# Reshaping a minibinder against a response regulator

The binder covers a patch of loops and helices where aromatic and aliphatic side chains lie beside polar and charged ones. The target is a response regulator transcription factor from a Betaproteobacteria bacterium, possibly just one domain of it. Structures and effects on binding all come from computation, and none is measured.

Target sequence: MNMSDKGGQRYAERTDDIFSVLKRNSAKDSLTRHVQPAHQLRVLLIEDSPIIRSRLVEALSEIANVEVTGQAENESDALVLLRQHKWDAVVLDLQLRGGTGLGVLKGIGGTRSPGAKVIVFTNYAFPQYRDRSLSLGADYFFDKAREFHRVREVLEDMAKETSGLH

Starting binder, 74 residues: QESEEERRRLRDRLVSKLIRQLEAKVKRSMKSKEGRESASDDFLEKILKAVRKLRNYSNEEDIKEAVKGIYKKL

The two are predicted to dock like this:
Amino acid sequence: MNMSDKGGQRYAERTDDIFSVLKRNSAKDSLTRHVQPAHQLRVLLIEDSPIIRSRLVEALSEIANVEVTGQAENESDALVLLRQHKWDAVVLDLQLRGGTGLGVLKGIGGTRSPGAKVIVFTNYAFPQYRDRSLSLGADYFFDKAREFHRVREVLEDMAKETSGLH
Amino acid sequence: QESEEERRRLRDRLVSKLIRQLEAKVKRSMKSKEGRESASDDFLEKILKAVRKLRNYSNEEDIKEAVKGIYKKL
């Protein structure tokens, strides 16, 4: 390791003093690196509660390269969205204002793009609902009370894979 | 104001209690041979819809009656 630490003209690479590392990781770098124009993972959110839906949009939008591009609160609107828009993932509650998320799963059928994922995210995390959801084509089933971190992990992994396929 | 907040808290508690009781009843039903072979989309969807309707009631007596009705369907 080499470098003059004085004057700030040059910084050591791996064994740099801590101040040069902190300067490179300044808030400026953090802010600009998160706003780069990358291909966005398109997520649809199907949730009947306006309060929960707003919180999920905020949380999902914090994920790098993920964008919530459509929302619905009932089965019929969800199916319109899913059929008329390109999507990479859908986050789907089973309890809806009209119809059900099971009805949405049945209606997706073969209209799904390659690589698209269906993530059930629900307070009805009972084995019978999980088994039925998975049998109807859900890729993941997570408990809304405990497992938002799993939803985030799936979407982060998907966004990284899409970015790495350049 | 205060009674509205109390009604919301009561509603949330009753819905939570219903979910726990539905879980227990579903578990018991699914341990039986009939339950493992006969749980249908119609049954599962009826429960989702019935519980969703609980959020539409504004007083305790109506909620209690709706819960009783859900149990009869289970």
């Amino acid at each position: 390791m080499n470098m003059s630490d004085k004057g700030g003209q040059r910084y050591a690479e791996r064994t740099d003093d801590i101040f040069s590392v902190l300067k490179r990781n300044s808030a400026k770098d953090s802010l600009t690196r998160h706003v780069q124009p990358a291909h966005q993972l398109r997520v649809l959110l199907i949730e009947d509660s306006p309060i929960i839906r707003s919180r999920l949009v905020e949380a999902l939008s914090e994920i790098a390269n993920v964008e919530v591009t459509g929302q619905a609160e009932n089965e019929s609107d969800a199916l319109v969205l899913l059929r008329q828009h390109k999507w990479d993932a859908v986050v789907l509650d089973l309890q809806l204002r009209g119809g059900t998320g099971l009805g949405v799963l049945k209606g997706i059928g073969g209209t799904r793009s390659p690589g698209a994922k269906v993530i059930v995210f629900t307070n009805y995390a009972f084995p019978q609902y999980r088994d039925r959801s998975l049998s109807l084509g859900a890729d993941y089933f997570f408990d809304k009370a405990r497992e938002f971190h799993r939803v985030r992990e799936v979407l982060e992994d998907m966004a990284k894979e899409t970015s790495g396929l350049h | 104001q205060e009674s509205e907040e109390e009604r919301r808290r009561l509603r949330d508690r009753l819905v939570s209690k219903l979910i726990r009781q539905l879980e227990a009843k579903v578990k018991r039903s699914m341990k039986s041979k009939e339950g493992r072979e006969s749980a249908s989309d119609d049954f599962l969807e009826k429960i989702l819809k019935a519980v969703r309707k609980l959020r539409n009631y504004s007083n305790e007596e109506d909620i209690k009656e709706a819960v009783k009705g859900i149990y009869k369907k289970l």

Initially, the binder's first helix rests on target Phe126 and Gln128. Its second helix runs from target Arg132 and Lys106, past Leu102 and Tyr129, to Gln95 and Asp48. This design is the first lead, and each round modifies the current lead and is judged against it.

## Round 1

For the variant with Val26→Ile, Asp41→Glu, Leu48→Lys and Val51→Ile, predicted binding is far worse. No reliable pose emerges. In the lead, binder Val26 touches target Gln128, Asp41 pairs with Lys106 and Arg132, and Val51 grazes Gln95 and Tyr124. Binder Leu48 nestles among target Leu94, Gln95, Thr100, Leu102, Tyr124 and Tyr129. A charge in that largely nonpolar pocket is a plausible culprit, but the replacements are not separated.

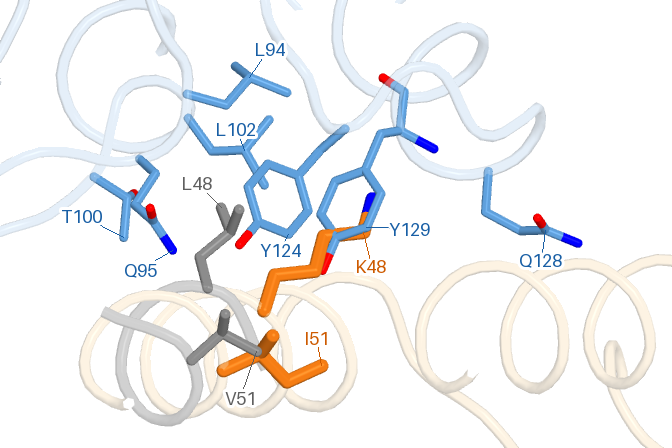
Leu48→Lys and Val51→Ile overlaid on the earlier pose near target Leu94, Tyr124 and Tyr129, with old side chains gray, new ones orange and target residues blue. These views use one predicted model apiece and draw its polar contacts as dashes; a bond that most other predictions lack is treated as absent in the text.

## Round 2

Once Glu37→Thr is in the sequence, affinity is expected to be far lower. The variant finds no dependable pose, although Glu37, in the second helix, has no lasting target contact. The contacts do not explain this.

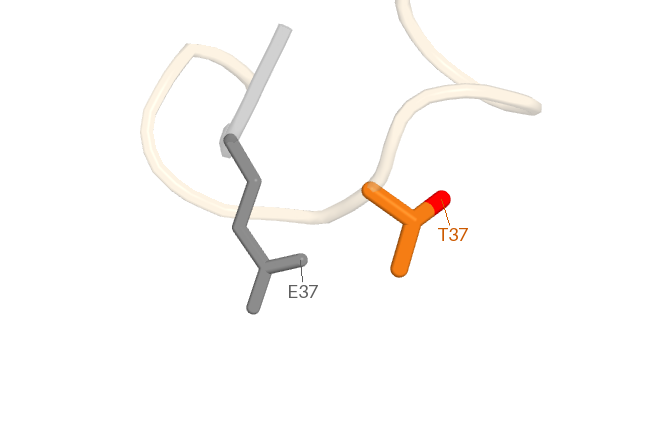
Glu37→Thr overlaid on the earlier pose, with no target residue close enough to draw.

## Round 3

Ser16→Ala, Ser29→Glu, Lys31→Ser and Leu44→Met together earn a computed call of better. The pose shifts, and binder Ala16 and Val15 now lie against target Phe126, while Ile19 adds Gln128 and Tyr129. Met44 keeps leucine's contacts with target Gln128, Tyr129 and Arg132, and positions 29 and 31 stay off the interface. Binder Met30 leaves Gln128, and Glu45 loses its hydrogen bond to Gly103. Broader nonpolar packing may account for the gain, though no single replacement can be credited. All four enter the lead.

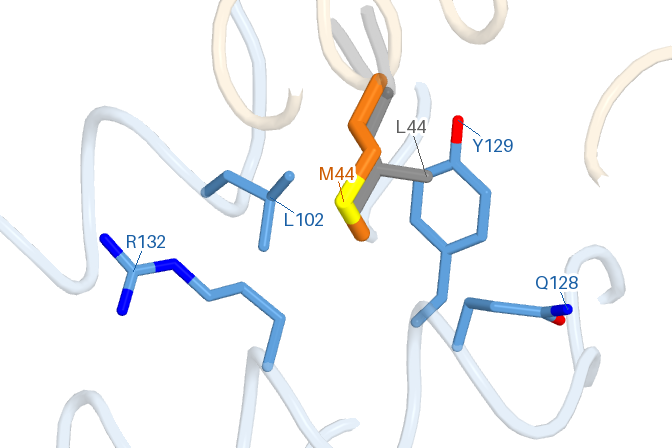
Leu44→Met beside target Leu102, Gln128, Tyr129 and Arg132.

## Round 4

For the Glu45→Trp variant, the modelled interface binds far worse. This second-helix glutamate hydrogen-bonds to target Thr100, touches Leu102 and forms a salt bridge with Lys106. Tryptophan only leans on Thr100, which binder Lys49 leaves as the pose shifts. A bulky ring apparently cannot replace the carboxylate's polar partnerships.

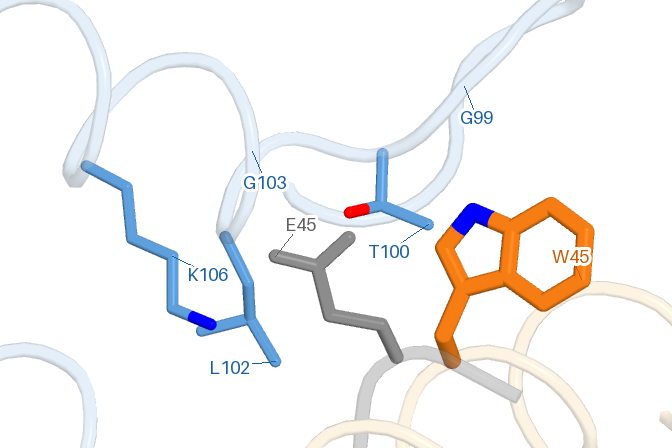
Glu45→Trp near target Thr100, Leu102 and Lys106.

## Round 5

With Arg52→Asn in place, predicted affinity is lower. From the second helix, arginine forms a salt bridge with target Asp48, despite the like charge of nearby Arg97. Short, neutral asparagine only brushes this area, and binder Leu48 loses its backbone hydrogen bond to target Gln95. Both reach and charge probably matter.

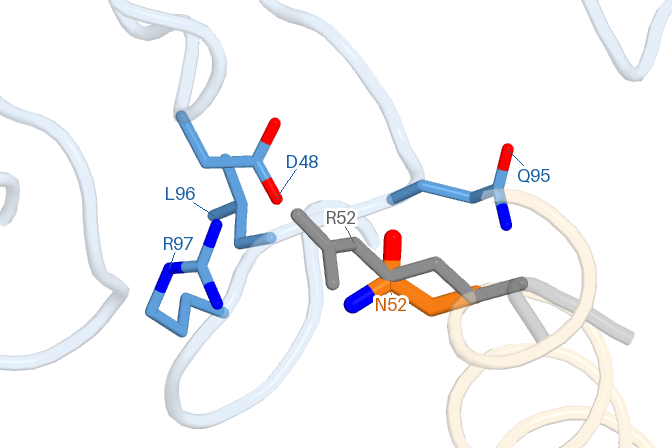
Arg52→Asn near target Asp48, Gln95, Leu96 and Arg97.

## Round 6

Ala16→Pro draws a computed call of far worse. Alanine sits against target Phe126, whereas proline holds no contact, and binder Val15 and Ile19 also leave that ring. In the shifted pose, binder Glu23 takes up Phe126 and Met30 returns to Gln128. Proline lacks a backbone amide hydrogen and likely distorts the first helix.

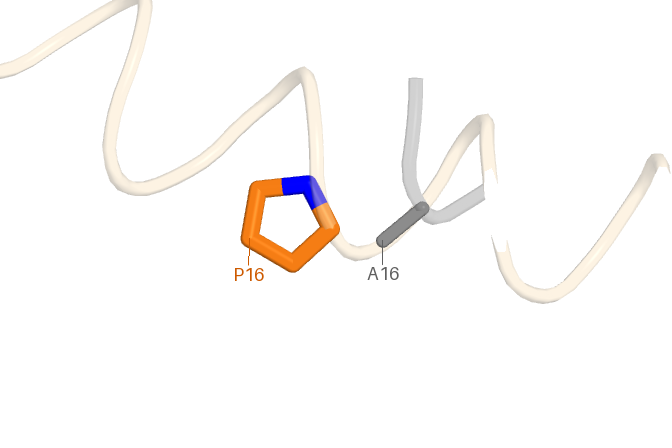
Ala16→Pro with the old binder overlaid on the new pose and no target residue close enough to draw.

## Round 7

For the Ile19→Arg variant, binding is predicted to be worse. Isoleucine covers target Phe126, Gln128 and Tyr129, while arginine finds no stable partner. The binder shifts, bringing Lys27 to Phe126 and Met30 to Gln128 but pulling Val15 and Ala16 off Phe126. This aromatic surface seems to prefer a nonpolar side chain.

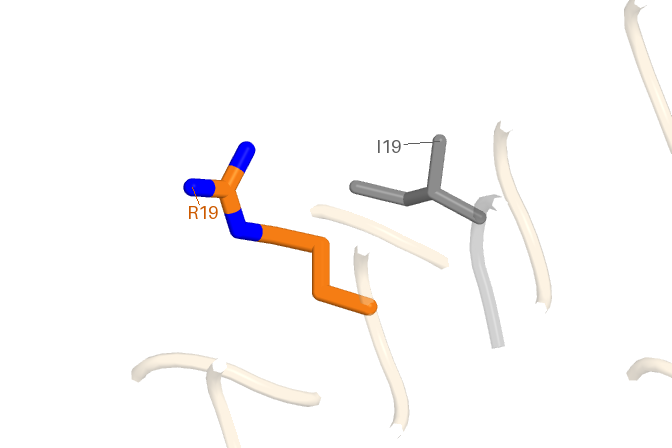
Ile19→Arg with the old binder overlaid on the new pose and no target residue near enough to show.

## Round 8

Once Lys49→Ala is in the sequence, expected affinity is essentially unchanged. Alanine gives up the second-helix lysine's contact with target Thr100, which suggests that contact contributes little. The lead keeps lysine.

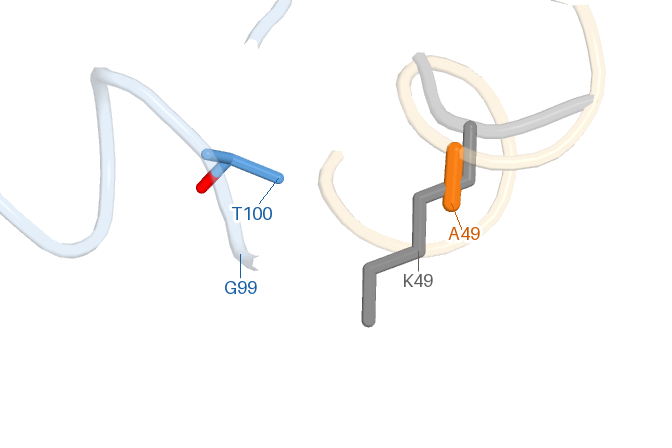
Lys49→Ala beside target Gly99 and Thr100.

## Round 9

For Arg52→Ile, the computed call is worse. Isoleucine rests on target Gln95 but cannot pair with Asp48. Nonpolar contact seems a poor exchange for the salt bridge.

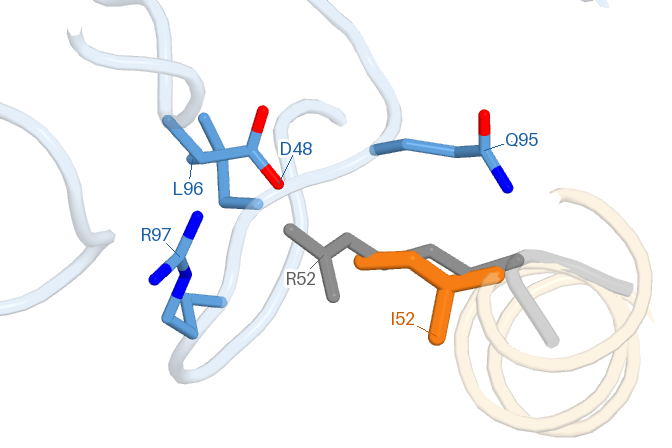
Arg52→Ile near target Asp48, Gln95, Leu96 and Arg97.

## Round 10

The Arg52→Met variant is predicted to bind far worse. Methionine reaches target Gln95 and Leu96, but the Asp48 salt bridge is gone. Binder Leu48 also loses its hydrogen bond to Gln95 and its contact with Tyr124, which may explain the steeper drop.

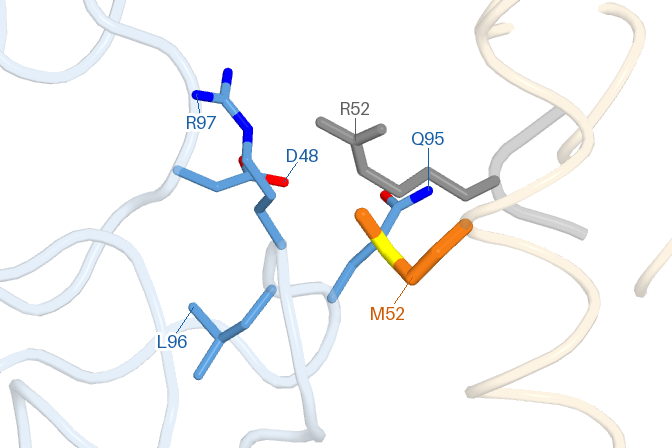
Arg52→Met near target Asp48, Gln95, Leu96 and Arg97.

## Round 11

With Ser40→Met in the sequence, computed affinity is higher. Neither residue touches the target consistently, so contacts offer no explanation. Methionine favors helices more than serine does and might steady the second helix. Met40 joins the lead.

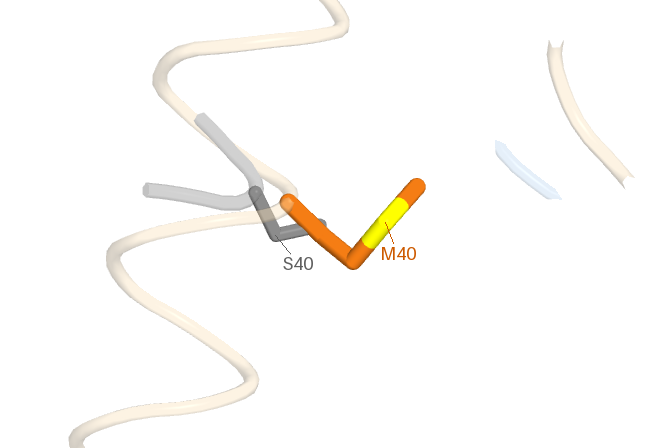
Ser40→Met, with no target residue close enough to draw.

## Round 12

Leu48→Glu receives a computed call of far worse. Glutamate still touches target Thr100, Tyr124 and Tyr129, but loses Leu94, Leu102 and the backbone hydrogen bond to Gln95. Binder Lys49 also leaves Thr100. A carboxylate is costly to strip of water and probably suits this pocket badly.

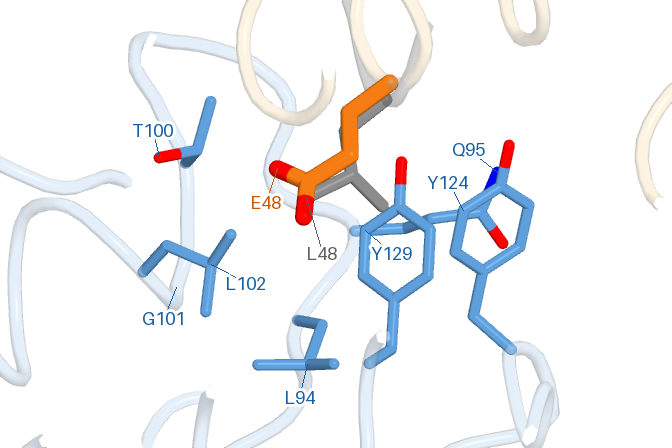
Leu48→Glu among target Leu94, Gln95, Leu102, Tyr124 and Tyr129.

## Round 13

For the Asp12→Leu variant, the modelled interface binds better. Aspartate only skims target Phe126, whereas leucine settles against Asn123, Tyr124 and Phe126. Binder Val15 gains Tyr124, though Glu45 packs less against Thr100. Extending the first helix's nonpolar face over these rings is the likely benefit. Leu12 is carried forward.

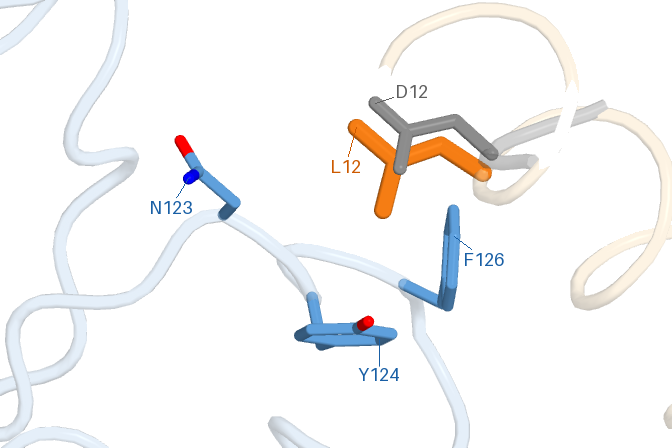
Asp12→Leu near target Asn123, Tyr124 and Phe126, with the old binder overlaid on the new pose.

## Round 14

Once Lys49→Phe is introduced, affinity is expected to be far lower. Both side chains touch target Gly99 and Thr100, but the pose moves. Binder Leu12 loses Asn123, Tyr124 and Phe126, while Glu60 and Lys64 arrive at Tyr124 and Asn123. Since alanine is tolerated here, the ring's bulk is a likelier cause than the lost charge.

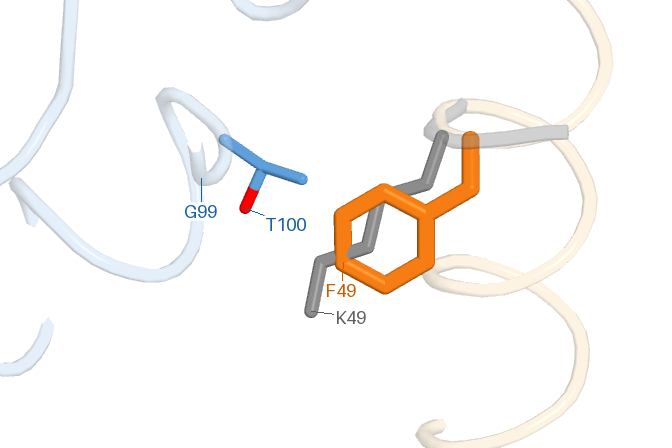
Lys49→Phe beside target Gly99 and Thr100.

## Round 15

Arg52→Tyr gets a computed call of worse. In the current lead, arginine lies along target Gln95, Leu96 and Arg97, hydrogen-bonds to the Leu96 backbone and pairs with Asp48. Tyrosine keeps the packing without either polar link, and binder Leu48 loses its hydrogen bond to Gln95. Every substitute so far forfeits the salt bridge, pointing to charge as the shared deficit.

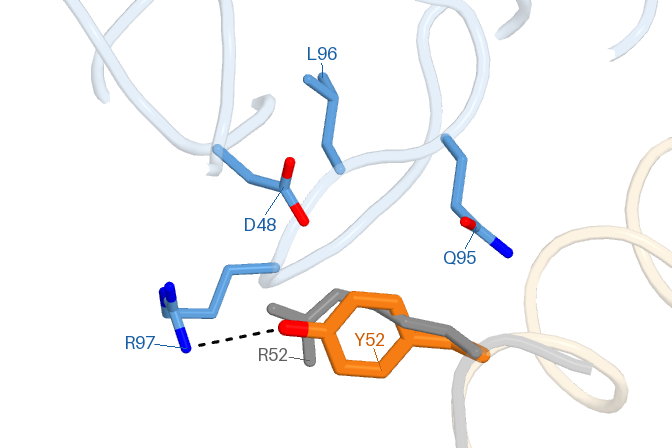
Arg52→Tyr near target Asp48, Gln95, Leu96 and Arg97.

## Round 16

For the Leu48→Trp variant, predicted binding is far worse. Tryptophan retains target Leu94, Gln95 and Tyr129 but loses Thr100, Leu102, Tyr124 and the backbone hydrogen bond. The shifted pose gives binder Glu37 a salt bridge with Arg132, yet takes Leu12 off Asn123 and Val15 off Tyr124. The indole appears too large for the pocket.

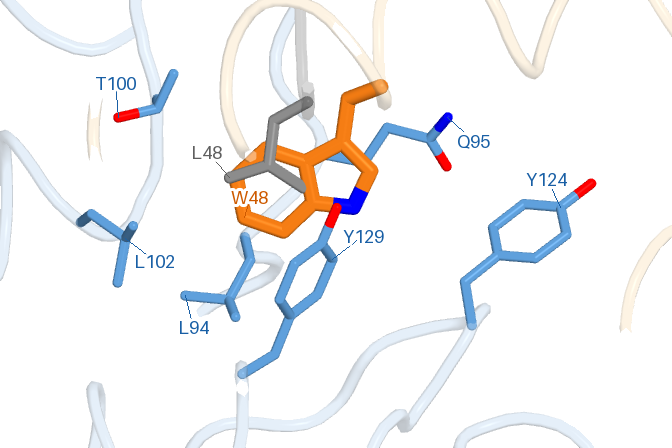
Leu48→Trp among target Leu94, Gln95, Leu102, Tyr124 and Tyr129.

## Round 17

With Arg9→Ala, Ile19→Leu, Arg55→Gln and Lys73→Gly combined, modelled affinity is lower. Binder positions 9 and 73 remain clear of the target, and Leu19 keeps isoleucine's partners. Gln55 merely grazes target Gln95 and drops arginine's salt bridge with Asp48. Binder Leu48 also loses packing with Gln95 and Leu102, and Glu45 nears the like charge of target Glu75. The missing bridge is a reasonable suspect, but it is not tested alone.

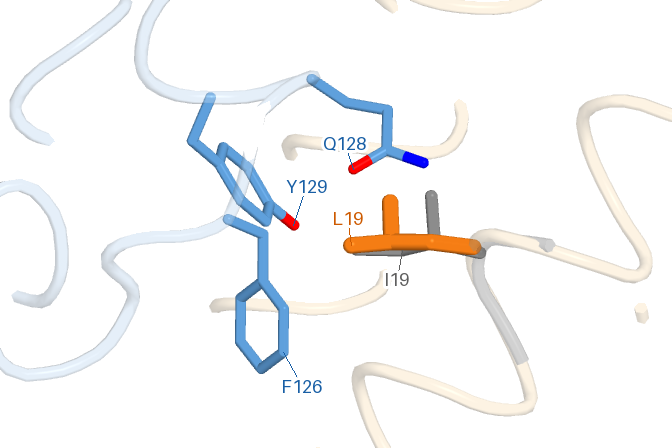
Ile19→Leu beside target Phe126, Gln128 and Tyr129.

## Round 18

For Leu48→Val, the computed call is far worse. Valine keeps target Gln95, hydrogen bond included, and Tyr129, but loses Leu94, Thr100, Leu102 and Tyr124. Binder Leu12 and Val15 also leave Tyr124. Being nonpolar seems insufficient when the side chain is too short to fill the pocket.

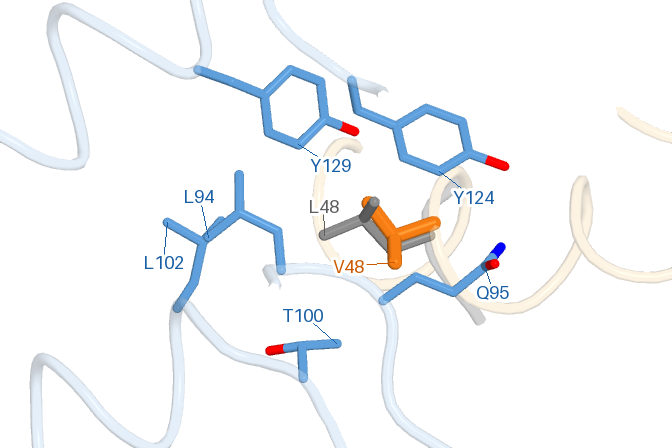
Leu48→Val among target Leu94, Gln95, Leu102, Tyr124 and Tyr129.

## What this target wants

The best design is the lead from round 13, carrying Asp12→Leu, Ser16→Ala, Ser29→Glu, Lys31→Ser, Ser40→Met and Leu44→Met. It has a confidently modelled interface and is predicted to bind far better than the start.

Final binder: QESEEERRRLRLRLVAKLIRQLEAKVKREMSSKEGRESAMDDFMEKILKAVRKLRNYSNEEDIKEAVKGIYKKL

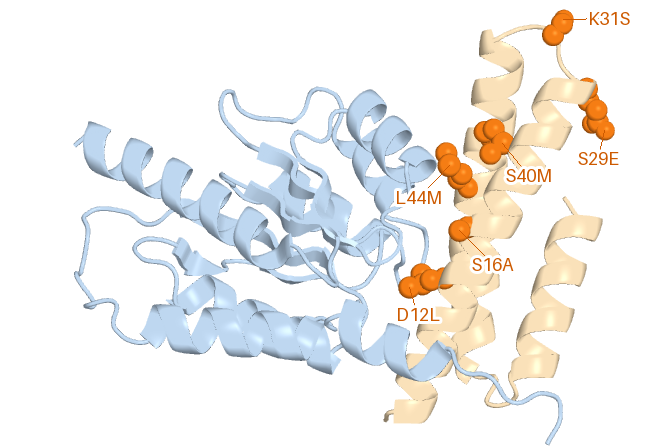
The whole final complex, with the target pale blue, the binder pale orange and side chains that differ from the start as orange spheres.

The predictions favor a nonpolar first-helix face, with binder Leu12, Val15, Ala16 and Ile19 spread over target Tyr124, Phe126 and Tyr129. On the second helix they favor leucine at 48, where smaller, larger and acidic substitutes all fare far worse. Met44 sits beside it on target Tyr129 and Arg132, though its own contribution is not isolated.

Around this core, the predictions favor complementary charges: binder Glu45 facing target Lys106, and Arg52 facing target Asp48. Binder Asp41 and Arg55 add salt bridges, but neither is varied alone. Met40 and Glu37 are also preferred, for reasons the contacts do not reveal.

The models argue against proline at binder position 16, arginine at 19, bulky rings at 45 or 49, and trading the charge at 52 for packing alone.